The surface that concerns us is mostly helical, with a loop near the end of the chain forming one edge, and it mixes hydrophobic side chains with charged ones. It belongs to an OmpR/PhoB-type domain-containing protein from Streptomycetaceae, and the binder covering it is a nanobody of 120 residues.

Here is the target: MRFKLLGQLQVHDGDRILTPRAHKLRVLLATLLVNHRQVLSIESLIDELWPQGPPRTALQALRVYISQLRKMLHESSANGRICLIGEPPGYCLSIDEGMLDVVEFDRHHELATTALEAHDEEAALRHFAAAANLWRSAPLAGLREGMLLQSAASRLEESWMAVEEGRITLEVRLGRRRGEAIARLRELIARNPYNERLHGLLMIALFLSGRSGEALQVYRTMRRRLVDELGIEPGDELRLVHQIVLDSDRAALEHAGMWTA

And here is our starting nanobody: EVQLVESGGGLVQPGGSLRLSCTTSTSIDLIYLMGWYRQAPGKQRELVASITSSGSTNYADSMKGRFTISRDNARNTVFLEMNNLTTEDTAVYYCNAIDLLNIFSREDYWGQGTQVTVSS

Computed backbone of the complex, before any changes:
């Protein structure tokens, strides 16, 4: 039995597709999964299922949805390892850690960080890449109407950005797959148009690949967007990257010792 | 992550010479700027010399003409040749590196330091 939340919700038992078709069932299952092994109160579950206000029959509907999820979970080959328990003040879904892609993602991210602390950049890159490859698309897609899943999705997206930045940084540093790192950076900045760190990484990757003209264009486009849309100039770090691309020796000499004070 | 290892410090008489070495754990192609700093007891750490990836150098005014910084990219090593040493040069000397990929973290890499003592 596999549960996937790093994208649209998917539930698979071997080759069988068990993903609930009803929207409310998908929301309920995802909410229980992101909080696996935690008791969620009936009130929290009702607020998540009906963020615009619950119907008078909300409690009865919730009980029906729980019954339907229990039936689906009991049809799986993993029956003894998955429990949906009524436990005051609500419900708790218990699963094995290897069943949820979010748990596997977090494990690889932690292993990558541990590898960096041990100065093992090869292992760190493998774990960052493994974590990033679990990401199919935006997590909990189509399910984020309530506060619990909105909060979970925001947390996962922050973690994924850290994972992708780690992967890209190591690919550039180790001289591996720079063309693919550049392509991923272009996709990331399309979705994060004000993120100066991502634009800086793209400029550096282009510069190290002998593509300085493209790096300068990245800076001009970013600066124009910041000025026109936010009324601000780029920060000191992005401006330093720009100067390095224009004249690496002069920029380095002007900034010698600037970080030691 | 870049690790820096200094060597070549020690005790020398006034007027003497020393050669300090700093070796990096990774290719220095990504090291934008490397330098030597020193810290005497009770004083702030100060720049001694720096060198860019292309070999351009910068020296603190008081070291100009006595100290030479150079770089061996094949060995991932930066050297500081120190000549005509005086007791004022007694300090712990630190290697520093600025990685192009760390500009946004504003974190430098630092060695453990090597002691230089100039005394009669």
């Amino acid at each position: 039995m596999r549960f996937k939340l790093l994208g649209q919700l998917q539930v698979h038992d071997g080759d069988r597709i068990l993903t609930p078709r009803a929207h409310k069932l998908r929301v309920l299952l995802a909410t229980l999964l992101v909080n696996h092994r935690q008791v969620l109160s009936i009130e929290s579950l009702i607020d998540e299922l009906w963020p615009q206000g619950p119907p008078r029959t909300a409690l009865q509907a919730l009980r029906v949805y729980i019954s339907q999820l229990r039936k689906m979970l009991h049809e799986s080959s993993a029956n003894g390892r998955i429990c949906l328990i009524g436990e005051p003040p609500g419900y708790c879904l218990s699963i094995d850690e290897g069943m949820l892609d979010v748990v596997e993602f977090d494990r690889h991210h932690e292993l990558a960080t541990t590898a960096l602390e041990a100065h093992d950049e090869e292992a760190a890159l493998r774990h960052f890449a493994a974590a990033a490859n679990l990401w199919r698309s935006a997590p909990l897609a189509g399910l984020r109407e309530g506060m619990l899943l909105q909060s979970a999705a925001s947390r996962l997206e922050e973690s994924w950005m850290a994972v992708e930045e780690g992967r890209i940084t190591l690919e550039v540093r180790l001289g591996r797959r720079r063309g693919e790192a550049i392509a991923r950076l272009r996709e990331l900045i399309a979705r994060n148009p004000y993120n100066e760190r991502l634009h800086g990484l793209l400029m550096i990757a282009l510069f190290l690949s002998g593509r300085s003209g493209e790096a300068l264009q990245v800076y001009r486009t970013m600066r124009r967007r910041l000025v026109d849309e936010l009324g601000i100039e780029p920060g000191d770090e992005l401006r330093l990257v720009h100067q390095i691309v224009l004249d690496s020796d002069r920029a380095a000499l002007e900034h010698a010792g600037m970080w030691t004070a | 992550e870049v690790q820096l290892v200094e060597s070549g410090g020690g005790l020398v008489q006034p007027g003497g010479s020393l050669r300090l070495s700093c070796t990096t754990s990774t290719s220095i192609d990504l090291i934008y700027l490397m330098g030597w700093y020193r810290q005497a007891p009770g004083k702030q750490r100060e720049l001694v010399a720096s060198i860019t990836s292309s070999g351009s150098t910068n020296y603190a005014d008081s070291m100009k003409g006595r100290f030479t910084i150079s770089r061996d990219n094949a060995r991932n090593t930066v050297f500081l040749e120190m000549n005509n040493l005086t007791t004022e040069d007694t300090a712990v000397y630190y290697c520093n590196a600025i990685d192009l990929l760390n500009i946004f973290s504003r974190e430098d890499y630092w060695g453990q330091g090597t002691q230089v003592t100039v005394s009669s």

Numbering runs sequentially along each chain, without an antibody scheme. Every structure and every change in binding you will hear about is computed, and none has been confirmed by measurement.

At the outset, the binder's CDR3 lies across the target's helices, CDR1 sits alongside it, and CDR2 meets the target's Asp249. At each step we mutate the best design so far, which I call the baseline, and compare the result with it.

## Step 1: F104Y

We begin in CDR3, where the binder's Phe104 rests against the target's Glu196, Arg197, Gly200, Glu237 and Leu238. F104Y adds a hydroxyl to the ring.

The prediction marks this variant as affinity-lowering, so the baseline stays. No reliable pose emerges, which leaves no new contacts to inspect. My inference is that the site fits phenylalanine closely and accommodates a polar tip poorly.

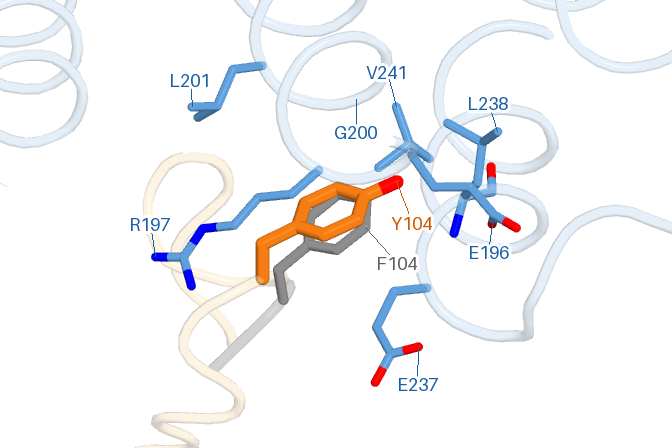
F104Y near the target's Glu196, Arg197, Gly200, Glu237 and Leu238, with the old side chain gray, the new one orange and target residues blue. These views use one predicted model apiece and draw its polar contacts as dashes; a bond that most other predictions lack is treated as absent in the text.

## Step 2: S105D

Next door, the binder's Ser105 just grazes the target's Arg197. S105D puts a negative charge there.

The modelled binder holds the target about as firmly as before, and we keep serine. Asp105 does form a salt bridge with Arg197. Charged groups give up favorable contact with water when they pair, which may cancel the benefit.

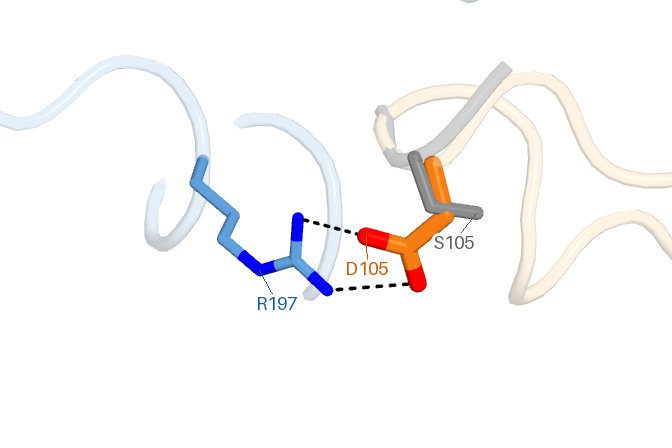
S105D beside the target's Arg197.

## Step 3: I28L

In CDR1, the binder's Ile28 has no lasting contact with the target. I28L moves the branch point of its side chain.

Predicted binding improves, and I28L enters the baseline. Leu28 makes no lasting contact either, so the interface offers no explanation. An effect on the shape of the loop is possible, but that is a guess.

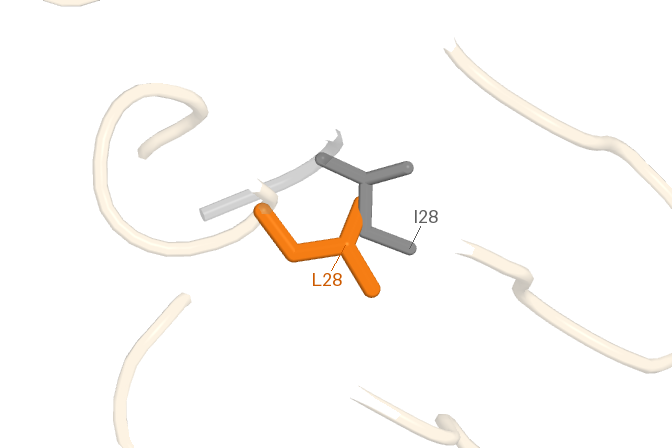
I28L, with no target residue near enough to be drawn.

## Step 4: N102K

Back in CDR3, the binder's Asn102 brushes the target's Arg173. N102K trades an amide for a longer, positively charged side chain.

Checked in silico, this looks like an upgrade, and we carry it forward with I28L. Lys102 still only brushes Arg173. Two positive charges have no obvious attraction, and the contacts leave this gain unexplained.

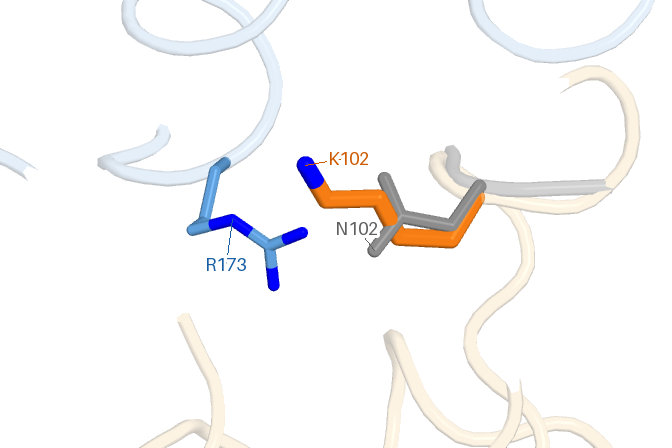
N102K beside the target's Arg173.

## Step 5: D99W

The binder's Asp99 forms a salt bridge with that same Arg173. D99W replaces the small acid with a large aromatic group.

Against the baseline, the computed result is far worse, and we discard it. The complex cannot be placed with confidence. Losing the charge pair is a likely cause, although this mutation alone cannot separate lost charge from added bulk.

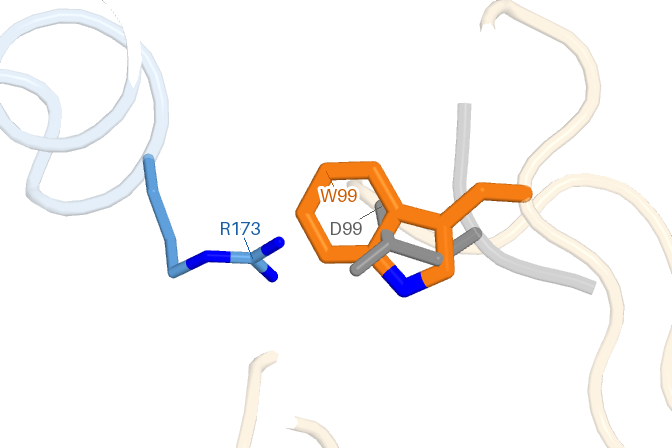
D99W laid onto the earlier design's pose, next to the target's Arg173.

## Step 6: D99Q

We start again from the binder's Asp99, paired with the target's Arg173. D99Q offers a neutral amide that can still make hydrogen bonds.

Predicted binding deteriorates sharply, again without a dependable pose, so aspartate stays. Since a modest polar replacement fails as well as a bulky one, I infer that the short, negatively charged side chain is what matters.

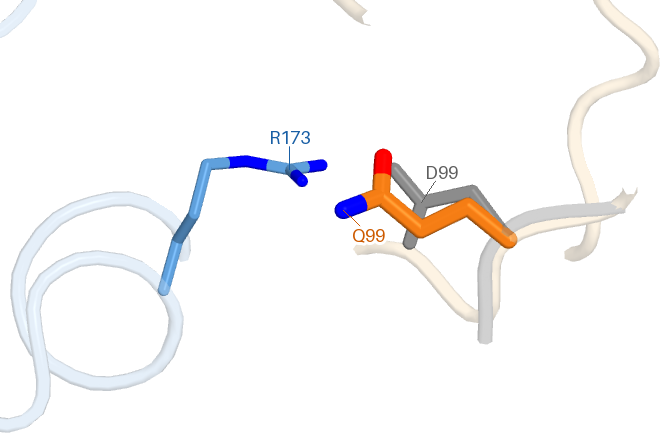
D99Q laid onto the earlier design's pose, next to the target's Arg173.

## Step 7: S56V

Over in CDR2, the binder's Ser56 lies against the target's Asp249 and hydrogen-bonds to it. S56V swaps in a small hydrophobic side chain.

This variant comes out as affinity-preserving in the prediction, and the baseline is unchanged. Val56 keeps the packing but loses the hydrogen bond, while the binder's Thr52 picks up contact with the target's Leu253. The bond may be dispensable because the binder's Thr52 and Ser54 also engage Asp249.

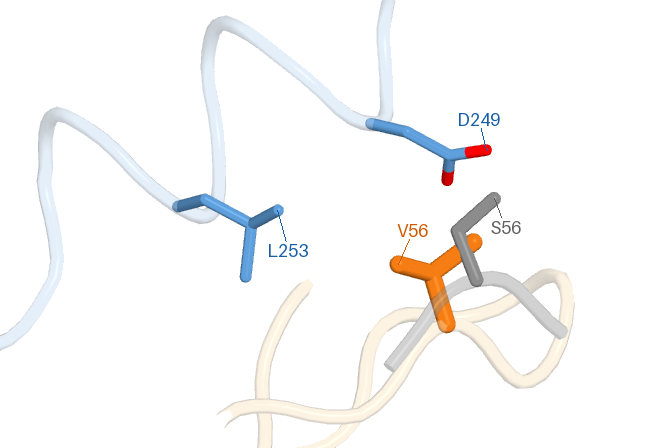
S56V near the target's Asp249 and Leu253.

## Step 8: D108S

Late in CDR3, the binder's Asp108 lightly touches the target's Trp259 and Ala261. D108S removes its charge.

The binder is expected to hold on about as firmly, so we leave this mutation behind. Ser108 settles against Trp259 and hydrogen-bonds to its backbone. Perhaps a bond at the edge of the interface is worth little more than the bond to water it replaces.

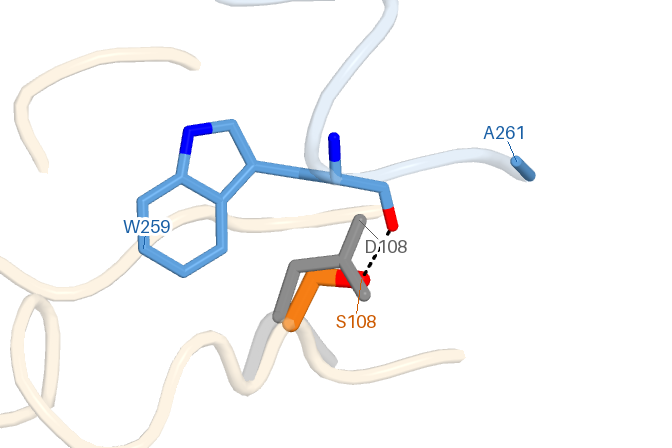
D108S beside the target's Trp259 and Ala261.

## Step 9: F104Q and R106F

Now we make two mutations together, F104Q and R106F. The binder's Phe104 occupies its site around the target's Gly200 and Leu238, while its Arg106 forms salt bridges with the target's Asp236 and Glu237 and leans on Trp259.

Predicted binding is greatly reduced, and we drop the pair. No trustworthy pose is found. We have removed both an aromatic ring and a positive charge from their partners, and this step cannot apportion the damage.

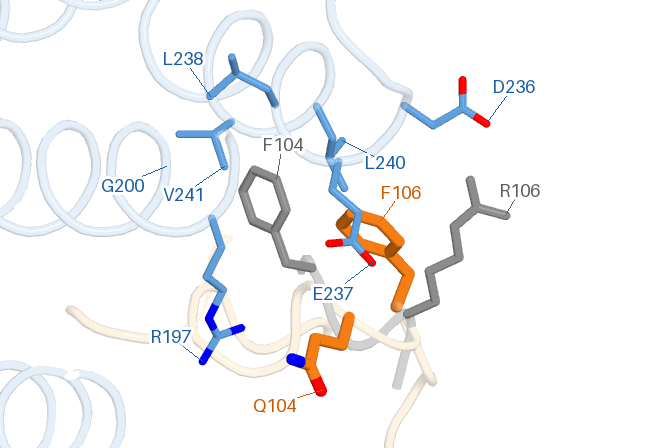
F104Q and R106F near the target's Arg197, Gly200, Asp236, Glu237 and Leu238.

## Step 10: S50R

The binder's Ser50, in CDR2, makes no sustained contact with the target. S50R gives it a long, positively charged side chain.

In silico this looks like a wash, and serine remains. Arg50 reaches the target's Ala256, and the binder's Ile103 gains contact with the target's Trp259. The new charge finds no acidic partner, which may be why the extra reach buys so little.

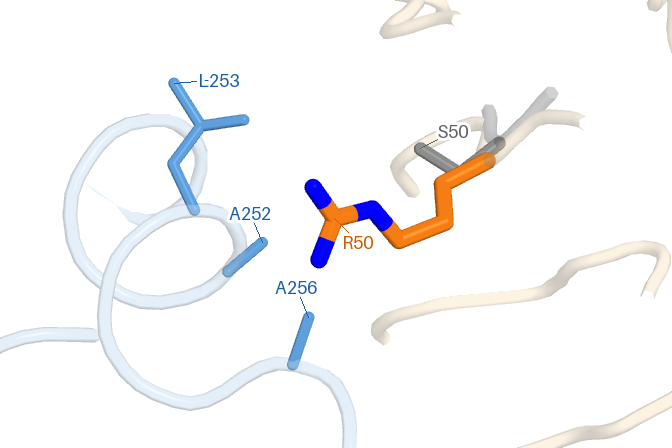
S50R near the target's Ala252, Leu253 and Ala256.

## Step 11: L101I

In CDR3, the binder's Leu101 nestles against the target's Thr169, Val172 and Arg173. L101I keeps the size and changes the branching.

The modelled comparison is worse than the baseline, so leucine stays. Ile101 touches the same residues, but the binder's Arg106 loses contact with the target's Trp259. Branching nearer the backbone may spoil the fit or nudge the loop. Notice that the same partners need not mean equally good packing.

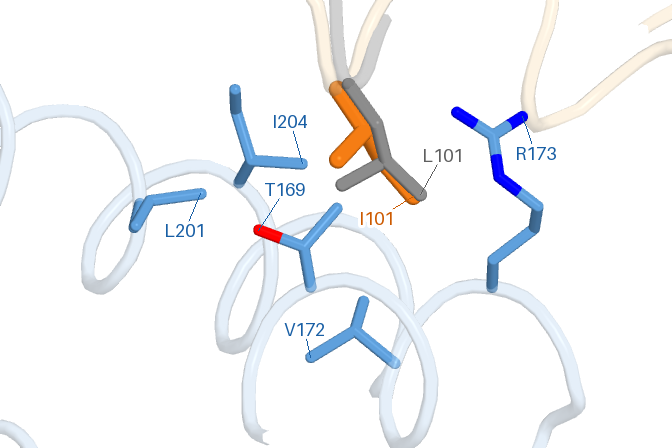
L101I among the target's Thr169, Val172, Arg173, Leu201 and Ile204.

## Step 12: F104A

We return to the binder's Phe104, lodged among the target's Glu196, Arg197, Gly200, Glu237 and Leu238. F104A cuts it back to a methyl group.

Computed binding falls far below the baseline, and we keep the ring. Of those partners, Ala104 retains only Glu237. The binder's Ile103 exchanges Glu237 for the target's Ile244, and its Arg106 comes away from Trp259. A hydrogen bond gained between the binder's Gln3 and the target's His119 does not make up the loss. Together with the tyrosine result, this suggests a site that needs filling with a nonpolar group of the right size.

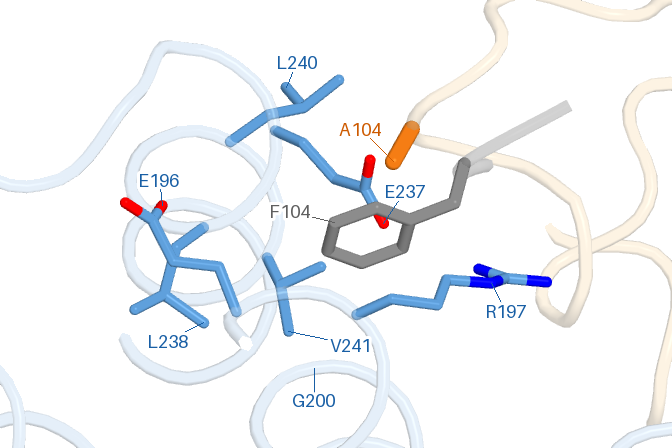
F104A near the target's Glu196, Arg197, Gly200, Glu237 and Leu238.

## Step 13: D29E and I98N

The binder's Asp29, in CDR1, skims the target's Leu208, and its Ile98, in CDR3, rests on the target's Trp259. D29E lengthens the acid, while I98N makes a hydrophobic position polar.

The prediction classes this pair as affinity-enhancing, and both join the baseline. Glu29 forms a salt bridge with the target's Arg178 and packs against Leu208. Asn98 only grazes Trp259, and the binder's Thr52 gains contact with the target's Leu253. The longer reach of glutamate is a plausible explanation, but neither mutation is tested alone, so the credit belongs to the pair.

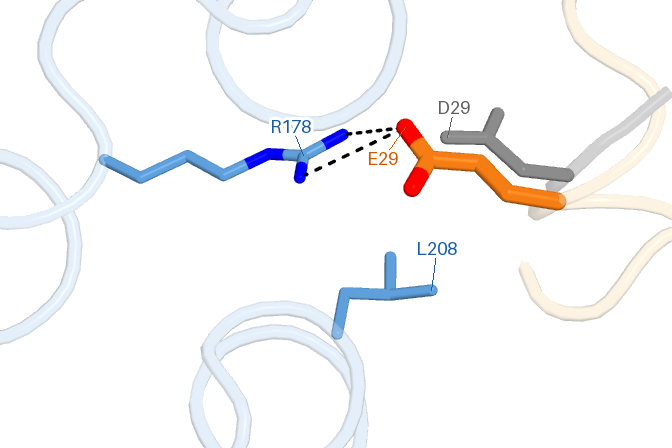
D29E near the target's Arg178 and Leu208.

## Step 14: N98K and R106G

The binder's Asn98 now grazes the target's Trp259, while its Arg106 lies against that ring and pairs with the target's Glu237. We combine N98K, which adds a positive charge, with R106G, which removes a side chain altogether.

The modelled grip is about the same, and neither mutation is kept. Neither new residue has a persistent target contact. In CDR1, the binder's Thr26 loses its hydrogen bond to the target's Arg173, its Tyr32 and Leu33 leave the target's Ala252, and Tyr32 gains Leu240. Arg106 seems less essential than its contacts suggest, though the two mutations could offset each other.

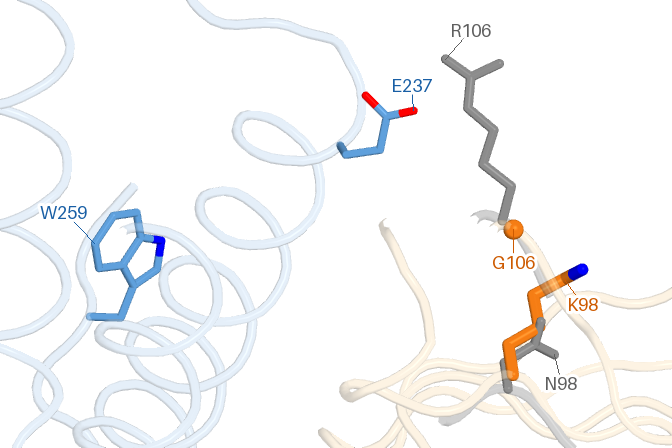
R106G and N98K near the target's Glu237 and Trp259.

## Step 15: L100W

The binder's Leu100, in CDR3, sits on a hydrophobic patch made of the target's Ile204, Phe207, Leu208 and Ile244. L100W enlarges it considerably.

Predicted binding holds steady, and the baseline keeps leucine. Trp100 touches the same patch but trades Leu208 for Val241. The binder's Leu33 gains the target's Leu253, and its Tyr37 hydrogen-bonds to the backbone of the target's Gly257, while its Glu29 loses Leu208. The patch apparently has room for tryptophan, with gains and losses roughly balancing.

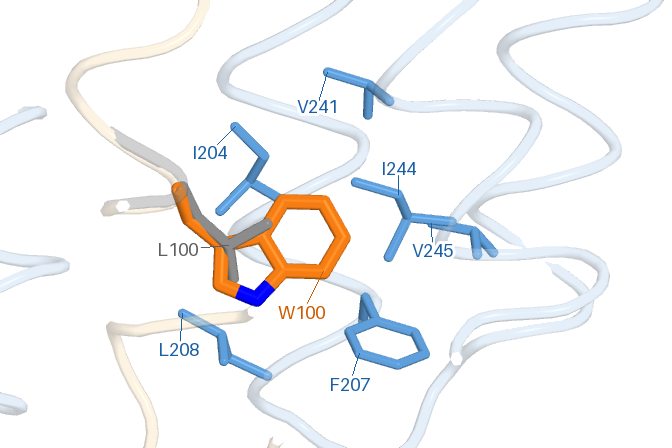
L100W among the target's Ile204, Phe207, Leu208, Val241, Ile244 and Val245.

## What this target wants

The best design overall is the baseline from step 13, carrying I28L, D29E, I98N and N102K. It is predicted to bind far better than the starting nanobody, with a confidently modelled interface.

Here is its sequence: EVQLVESGGGLVQPGGSLRLSCTTSTSLELIYLMGWYRQAPGKQRELVASITSSGSTNYADSMKGRFTISRDNARNTVFLEMNNLTTEDTAVYYCNANDLLKIFSREDYWGQGTQVTVSS

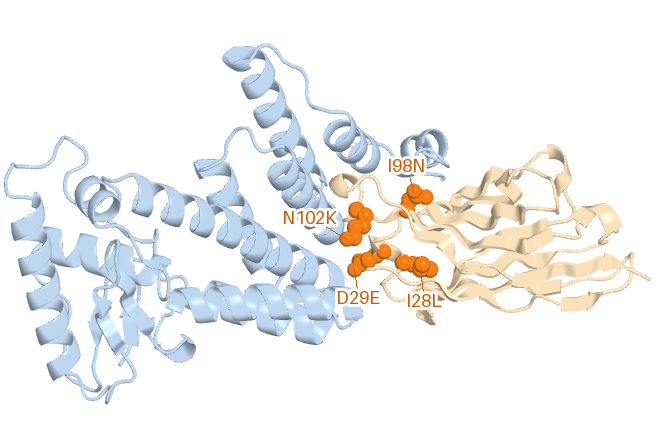
The whole final complex, with the target pale blue, the binder pale orange and the side chains that differ from the start as orange spheres.

The predictions favor a binder anchored through CDR3. They call for aspartate at position 99, facing the target's Arg173, and phenylalanine at 104, filling the site around the target's Gly200 and Leu238. They prefer leucine to isoleucine at 101, while either leucine or tryptophan suits the hydrophobic patch under 100. The binder's Ile103 adds packing on the target's Leu240 and Val241, though it is never varied.

Around that core, the predictions favor Glu29, reaching the target's Arg178, in combination with Asn98. They also favor Leu28 and Lys102, for reasons the contacts do not reveal. In CDR2, small hydroxyl-bearing residues meet the target's Asp249, although position 56 also accepts valine.

What the predictions warn against is neutralizing Asp99, shrinking Phe104 or giving it a polar group, and changing the branching of Leu101. The new contacts at binder positions 50, 105 and 108 bring no clear computed gain, so an extra contact alone is a poor reason to keep a mutation.